Edits to a minibinder against bacterial DinB

The target is the bacterial damage-inducible protein DinB.

Target sequence: MKDLLLMYAKYTQRANASVLALLDGLSEEARNENRKSYYKSLSGLACHAFGVTPFFHGLLRTAIPAASSALKATEGLKAPKGDSLSADQWSELKKVATVADQATVDFIAGLAESDFVSPVKVAWFGGNPDAVPLHYLLSMTVIHGIHHRGQISQILDEMGIEHNFSSLDVGFLPK

Starting binder sequence: MAIEDMNPQQLMDYVNELQTAVENGQSNSDVQDDIVDIGLEADKQLRDMAKEGDDDQSKIKTLEAVKWKVFFLIR

Predicted complex (target, then binder):
């Protein structure tokens, strides 16, 4: 499981960096325009898709504290919120996303194979929690990121902006 | 009341209010932003308690439960 989830974390890091680089090349007005999406604009989608990782890290620090030293990098880190970002907020979002995605890679790289099947208690109902394996939580965060990058890609397609985000990332493979 | 001014029970009460909105199909991006902010504030209060040596188990359990509720409400 470690090799697969580490590959997913590294893919997420590269995919997020590629999306943010393309969006960074757009005007502030284009990023902030309402696109009739749930998160309204490209900026809104980016804030949600790439800016929630520090919260996920908080859960992981609780779930496996002995292996969570890499996740100290995101303690107290907050991404900007909203669907209309200033230039400074956009710059801050890029920094948060970059720091957070590297911390995820480093966290997974430090896990033992047995950690991925370790039960994590989910105590949201006050005493009858189902335990889920750690790999389930890690997989849900990867799937969530894929989903929202797909929404960004669809908006870019409608704008007539060329991208390769649905391509297999051959840069991830050794050359 | 601002989320950063809420105590552990107030955070739980607010996330339960937002959970009801999500379950009733009334979630939007502003509701999701508040859900995430509740989770971040709960994590901050847990970190502050650890730093201060505050081991009140009732507060800790409440704050941990808030964080898990937030996770399952994120869209």
């Amino acid at each position: 499981m470690k090799d697969l989830l580490l590959m997913y974390a590294k893919y997420t890091q590269r995919a997020n960096a590629s999306v943010l680089a393309l969006l960074d090349g757009l005007s502030e007005e284009a990023r902030n325009e309402n696109r009739k999406s749930y998160y309204k604009s490209l900026s809104g989608l980016a804030c949600h898709a790439f800016g929630v990782t520090p919260f996920f890290h908080g859960l992981l620090r609780t779930a496996i504290p002995a292996a969570s030293s890499a996740l100290k990098a995101t303690e107290g880190l907050k991404a900007p919120k909203g669907d209309s970002l200033s230039a400074d907020q956009w710059s801050e979002l890029k920094k948060v996303a970059t720091v957070a995605d590297q911390a995820t890679v480093d966290f997974i790289a430090g896990l033992a194979e047995s950690d991925f099947v370790s039960p994590v208690k989910v105590a949201w109902f006050g005493g009858n929690p189902d335990a889920v394996p750690l790999h389930y939580l890690l997989s849900m965060t990867v799937i969530h990121g894929i989903h929202h990058r797909g929404q960004i890609s669809q908006i870019l397609d409608e704008m007539g902006i060329e991208h390769n985000f649905s391509s297999l990332d051959v840069g991830f493979l050794p050359k | 009341m601002a989320i950063e001014d809420m105590n552990p029970q107030q955070l739980m009460d607010y996330v339960n209010e937002l959970q009801t909105a999500v379950e009733n199909g009334q979630s939007n991006s502003d509701v999701q932003d508040d859900i995430v902010d509740i989770g971040l504030e709960a994590d901050k209060q847990l970190r502050d308690m650890a730093k201060e040596g505050d081991d009140d188990q009732s507060k800790i359990k409440t704050l941990e439960a808030v964080k898990w509720k937030v996770f399952f409400l994120i869209r």

All structures and changes in binding described here are computed predictions, not measurements.

Design 1. N28Y replaces a binder loop residue that makes a backbone hydrogen bond with target Tyr38. The edit is expected to reduce affinity greatly, and the starting binder is kept. The new ring lies against target Tyr38 and Tyr39, but the hydrogen bond disappears, as does the one from binder Ser27. Binder Gln32 and Val36 also lose contacts, suggesting that the bulky ring unsettles the loop and adjoining helix.

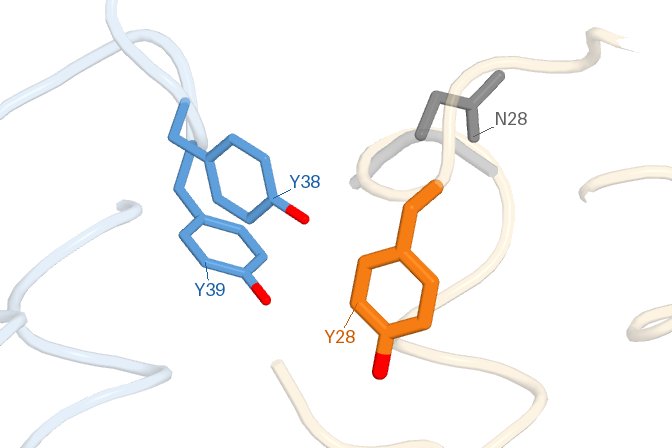
N28Y beside target Tyr38 and Tyr39, with the old side chain gray, the new one orange and target residues blue. The close-ups each come from a single predicted structure, whose polar contacts are dashed; the text goes by what most predictions agree on, which may be fewer bonds.

Design 2. N28H+L40Y+R47F+W68I alters the same loop position, binder Leu40 (against target Phe55 and Lys78), Arg47 (near target Arg61 and Glu75) and Trp68 (against target Leu59, Val120, Val122 and Leu137). A large reduction in affinity is expected, and the edits are dropped. The binder cannot be placed reliably. Shrinking Trp68 could leave a hydrophobic patch poorly covered, but no edit can be singled out.

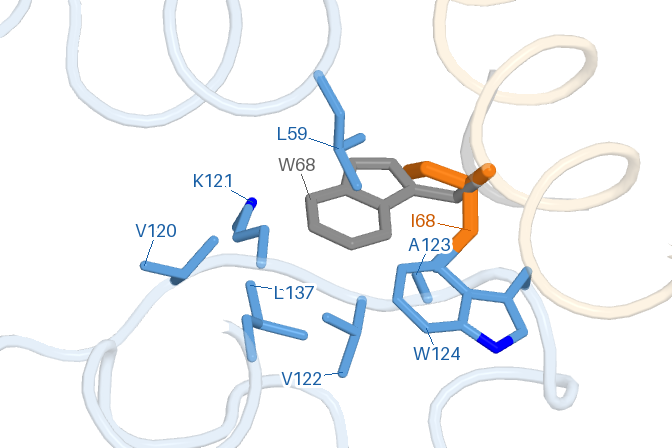
W68I with target Leu59, Val120 to Trp124, and Leu137.

Design 3. R75V changes the binder's C-terminal residue, which forms backbone hydrogen bonds with target His48, His144 and His148. Affinity is expected to stay about the same, so arginine remains. Valine gives up those bonds and touches target Val52, Met140 and His144. Binder helix 3 gains contacts while helix 2 loses some, and these changes may offset one another.

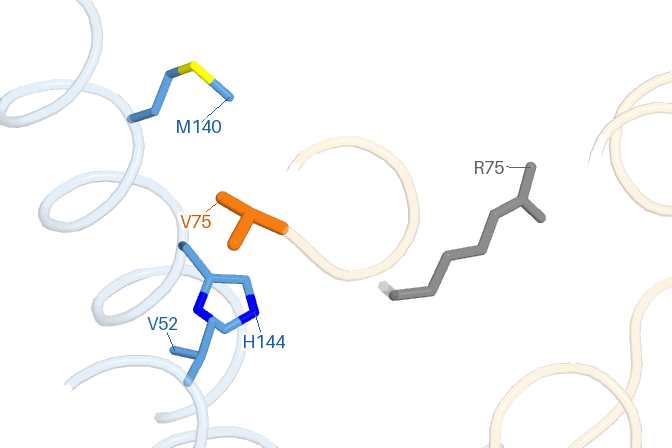
R75V with target Val52, Met140 and His144, the old binder laid onto the new pose.

Design 4. R47K affects a helix 2 residue that touches target Glu75 and lies near the like charge of target Arg61. This conservative edit is expected to reduce affinity and is not retained. Lysine forms a salt bridge with Glu75, while binder Lys69 loses contact with target Trp124. These contacts do not clearly explain the result.

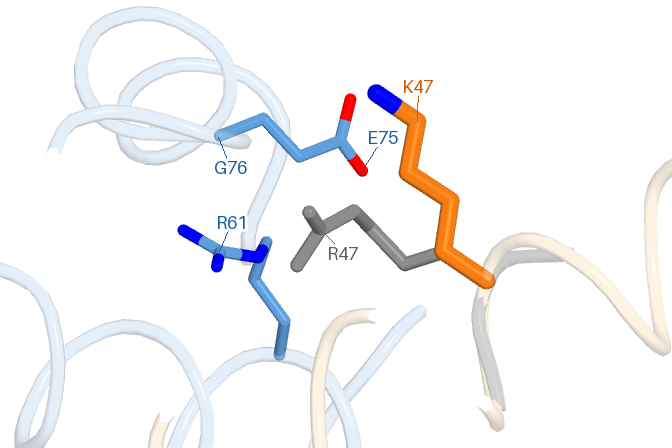
R47K with target Arg61, Glu75 and Gly76.

Design 5. K67M replaces a helix 3 lysine that touches target Leu59 and hydrogen-bonds to Thr62 and the Gly58 backbone. The edit is expected to enhance affinity, and this becomes the best design so far. Methionine forgoes the hydrogen bonds and settles against target Phe55, Gly58 and Leu59. A flexible, uncharged chain probably suits this nonpolar surface better than an amine that is costly to remove from water.

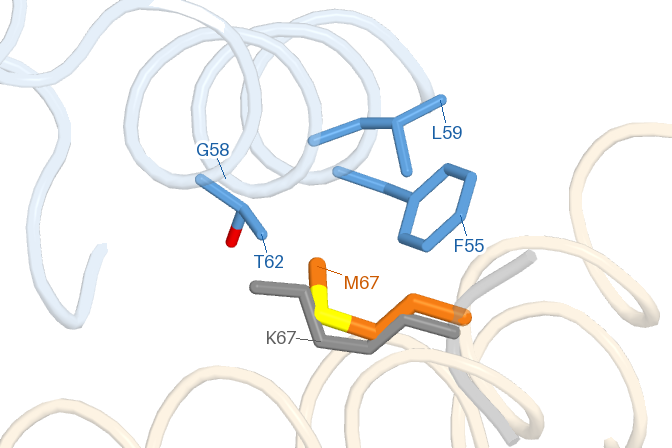
K67M with target Phe55, Gly58, Leu59 and Thr62.

Design 6. I74S, made with Met67 in place, changes a residue near the binder's C terminus that rests against target Phe55 and His144. It is expected to reduce affinity sharply and is discarded. Serine makes no lasting contact with the target, and binder Arg75 loses a backbone hydrogen bond to target Tyr39. Isoleucine probably supplies hydrophobic bulk that holds this end of the chain down.

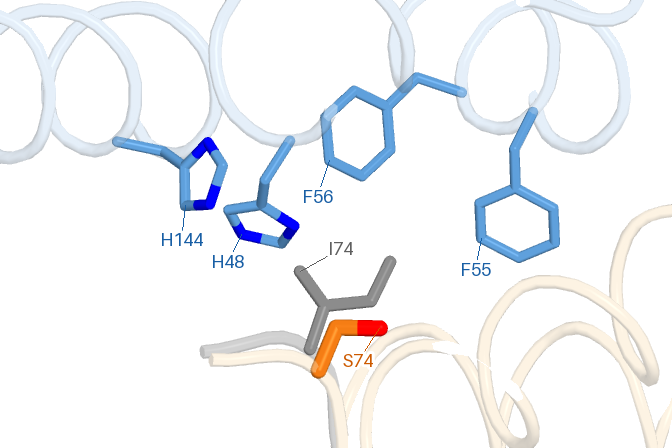
I74S with target His48, Phe55, Phe56 and His144.

Design 7. Q32M edits a helix 2 residue lying against target Tyr38 and Tyr39. Little change in affinity is expected, and glutamine stays. Methionine keeps only the Tyr39 contact, and binder Phe72 parts from target Trp124. A flexible chain of similar size seems adequate here, even without an amide.

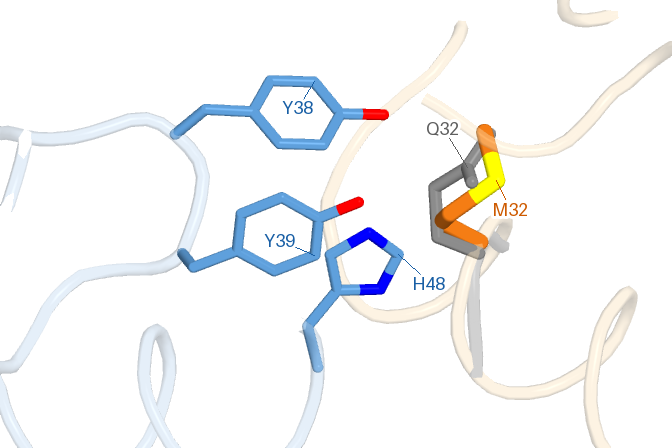
Q32M with target Tyr38, Tyr39 and His48.

Design 8. S29N+R47Y+M67Y+F72A changes binder Ser29 (against target Tyr39), Arg47 (beside target Glu75), Met67 (on target Phe55, Gly58 and Leu59) and Phe72 (on target Trp124 and Met140). Together they are expected to reduce affinity greatly, and none is kept. No dependable arrangement of the complex emerges. A rigid tyrosine may fit poorly where methionine lay close to the target helix, though its effect is not isolated.

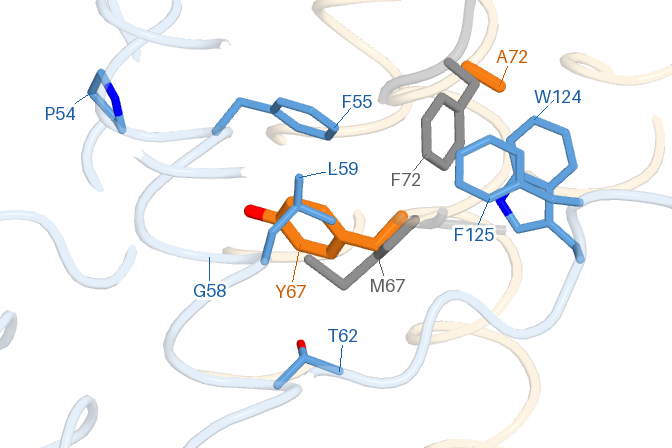
M67Y+F72A with target Pro54, Phe55, Gly58, Leu59, Thr62, Trp124 and Phe125.

Design 9. D43N+E64K+A65V+I74F alters binder Asp43 (salt-bridged to target Arg61), Glu64 (against target Thr62), Ala65 (grazing target Ala123) and Ile74 (on target Phe55 and His144). The set is expected to reduce affinity substantially and is dropped. The binder sits differently: Asn43 meets target Leu59, Lys64 pairs with target Asp130, Val65 has no stable partner, and Phe74 touches target His48, Val52 and Phe55. Losing negative charge near Arg61 may contribute, as may the added bulk at position 74.

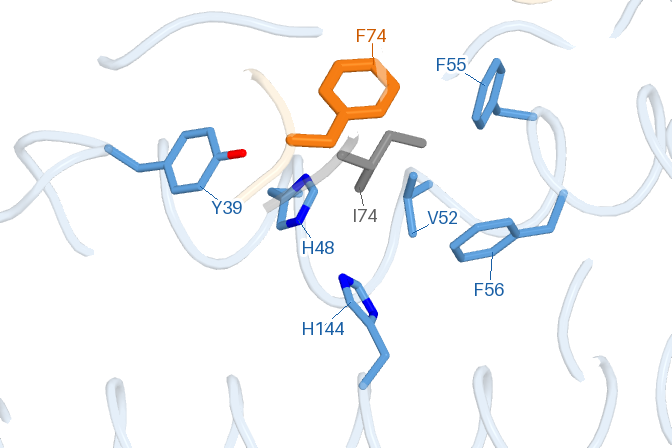
I74F with target Tyr39, His48, Val52, Phe55, Phe56 and His144.

Design 10. N28Y+G39W+L40M+F72Y replaces binder Asn28 (bonded to target Tyr38), Gly39 (just reaching target Phe55), Leu40 (on target Pro54, Phe55 and Lys78) and Phe72 (on target Trp124 and Met140). Again a large reduction in affinity is expected, leaving the best design so far unchanged. Trp39 covers target Phe55 and Gly58, Met40 shifts toward target Gly76, and Tyr72 keeps Trp124. Tyr28 has no steady partner, and its neighbours lose contacts with target Tyr38 and Tyr39. Given design 1, N28Y could account for much of the loss.

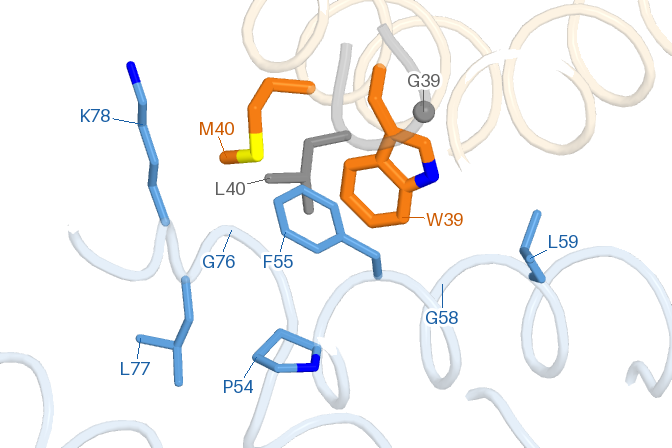
L40M+G39W with target Pro54, Phe55, Gly58, Leu59 and Gly76 to Lys78.

Design 11. D30E lengthens a helix 2 side chain that only brushes target Lys40. The edit is expected to leave affinity essentially unchanged and is not adopted. Glutamate makes equally marginal contact, consistent with a peripheral position where either acid serves.

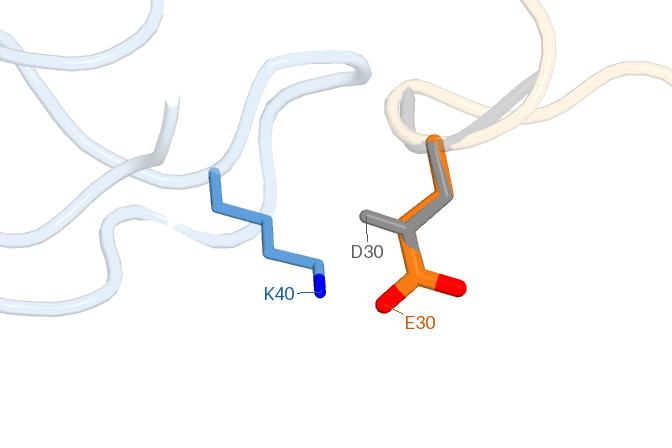
D30E with target Lys40.

Design 12. R75Q returns to the binder's terminal arginine, which in the best design so far touches target Tyr38 and makes backbone hydrogen bonds with Tyr39, His48 and His148. No appreciable change in affinity is expected, and arginine stays. Glutamine hydrogen-bonds to Tyr38 and preserves the backbone bond with His148. As with valine, a positive side chain appears dispensable.

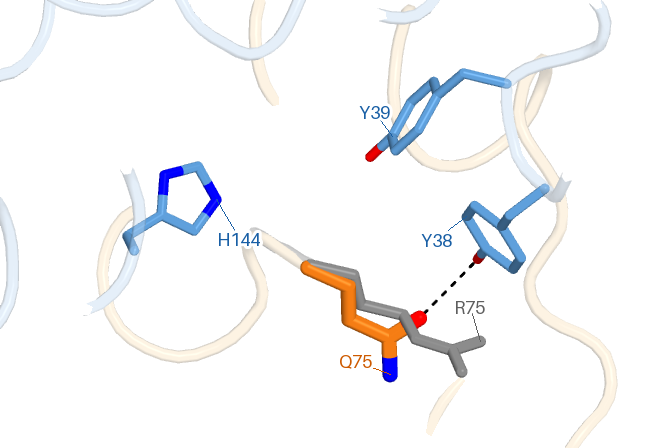
R75Q with target Tyr38, Tyr39 and His144.

Design 13. N28R+L46F+R47A+A65D changes binder Asn28 (bonded to target Tyr38), Arg47 (near target Arg61 and Glu75), and Leu46 and Ala65, which skim target Thr62 and Ala123, respectively. The combination is expected to reduce affinity markedly and is set aside. Phe46 rests on Thr62, Ala47 still touches Glu75, Asp65 remains marginal, and binder Asp30 gains a salt bridge to target Lys40. Arg28 touches Tyr38, but the hydrogen bonds from binder positions 27 and 28 vanish. This resembles design 1 and suggests a disturbed loop, although the other edits may share responsibility.

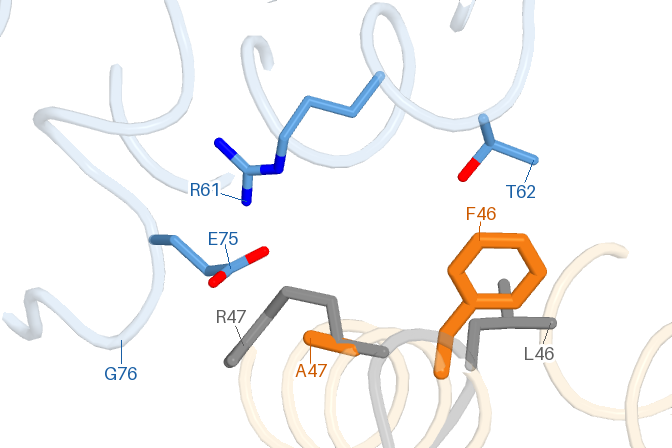
R47A+L46F with target Arg61, Thr62, Glu75 and Gly76.

Design 14. F72Q replaces a helix 3 ring that contacts target Trp124 and Met140. Affinity is expected to be similar, and the edit is not carried forward. Glutamine retains Trp124 but not Met140, and binder Arg75 loses its backbone bond to target Tyr39. The aromatic ring apparently adds little.

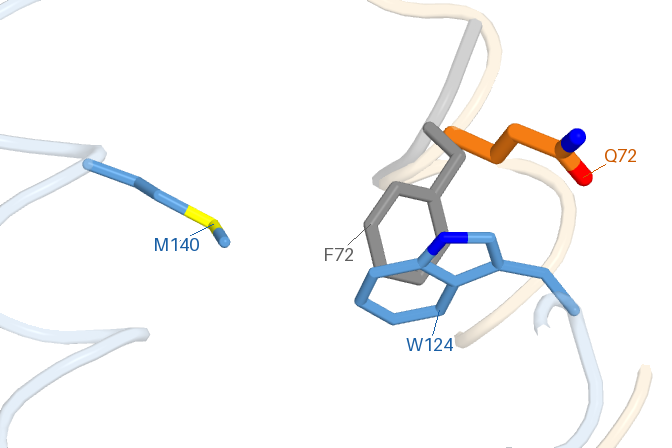
F72Q with target Trp124 and Met140.

Design 15. R75K swaps the basic side chain at the binder's terminus, beside target Tyr38, Tyr39, His48 and His148. The expected effect on affinity is negligible, so arginine remains. Lysine keeps the Tyr38 contact and the backbone bond with His148. With valine and glutamine also tolerated, side-chain identity seems to matter little here.

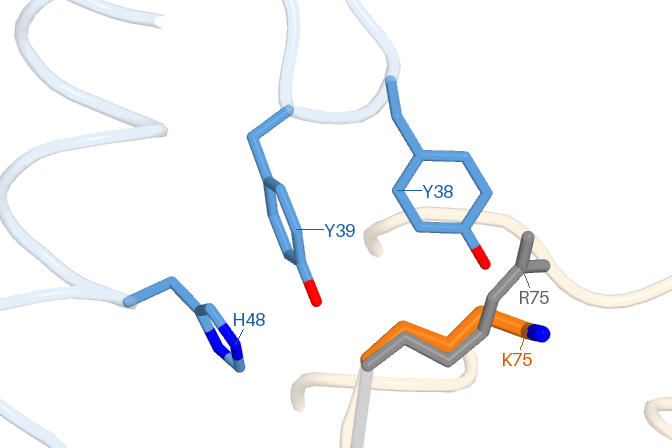
R75K with target Tyr38, Tyr39 and His48.

Design 16. F72V puts a small, branched residue in place of the ring against target Trp124 and Met140. It is expected neither to enhance nor to reduce affinity noticeably, and phenylalanine stays. Valine still reaches Trp124, and binder Trp68 gains contact with target Ala123. As with glutamine, a smaller side chain appears sufficient.

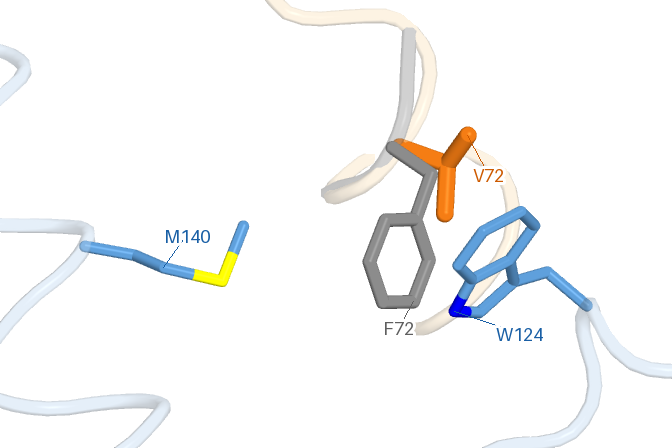
F72V with target Trp124 and Met140.

Design 17. N16S+D33F+K61S+F71Y changes binder Asn16 and Lys61, neither in steady contact with the target, Asp33 (against target Lys81) and Phe71 (among target Phe55, Phe56, Leu59, Leu137 and Met140). These edits are expected to enhance affinity, and all are carried into the new best design so far. Phe33 lies among target Tyr39, Gly44, Cys47, His48, Lys81 and Gly82. Tyr71 keeps Phe55, Leu59 and Leu137, while both serines stay clear of the target. Filling a pocket with Phe33 is a plausible source of the gain, but no design tests it alone.

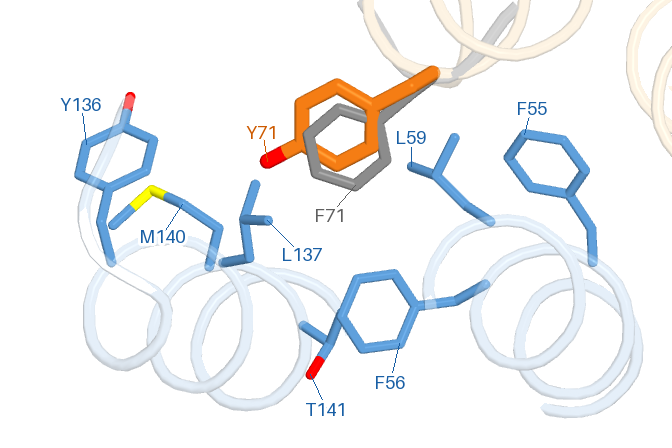
F71Y with target Phe55, Phe56, Leu59, Tyr136, Leu137, Met140 and Thr141.

Design 18. Q32F places a ring next to binder Phe33, replacing the glutamine against target Tyr38 and Tyr39. The edit is expected to reduce affinity greatly and is not kept. The binder takes up another position, with Phe32 against target His48 and Val52. Since methionine was tolerated before Phe33 was introduced, the problem may be ring rigidity or crowding between neighbours.

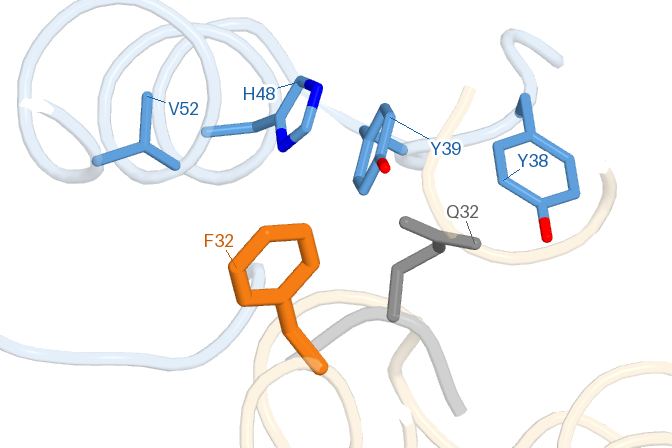
Q32F with target Tyr38, Tyr39, His48 and Val52.

The best design overall is design 17, carrying N16S+D33F+K61S+K67M+F71Y. Its interface is modelled with confidence, and these edits are expected to enhance affinity greatly over the starting binder.

Final binder sequence: MAIEDMNPQQLMDYVSELQTAVENGQSNSDVQFDIVDIGLEADKQLRDMAKEGDDDQSKISTLEAVMWKVYFLIR

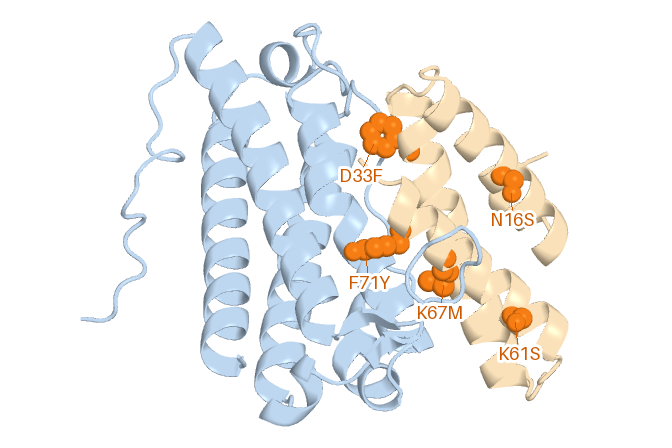
The final complex, with the target pale blue, the binder pale orange and side chains that differ from the start as orange spheres.

The predictions favor a binder that covers the nonpolar surface around target Phe55, Leu59 and Leu137. Binder Leu40, Met67, Trp68, Val70, Tyr71 and Ile74 do this, with the clearest evidence for a flexible, nonpolar chain at 67 and hydrophobic bulk at 74. Near target Tyr38 and Tyr39, they favor the hydrogen-bonded Ser27 and Asn28 loop, a flexible side chain at 32 and probably an aromatic one at 33, reaching toward target Cys47 and His48. Binder Asp34, Asp37 and Asp43 complement target Lys78, Lys81 and Arg61, though none is tested alone. Binder positions 30, 72 and 75 tolerate the single edits tried. The changes to avoid are a bulky residue at 28, a ring at 32 beside Phe33, lysine for arginine at 47, and a small polar residue at 74.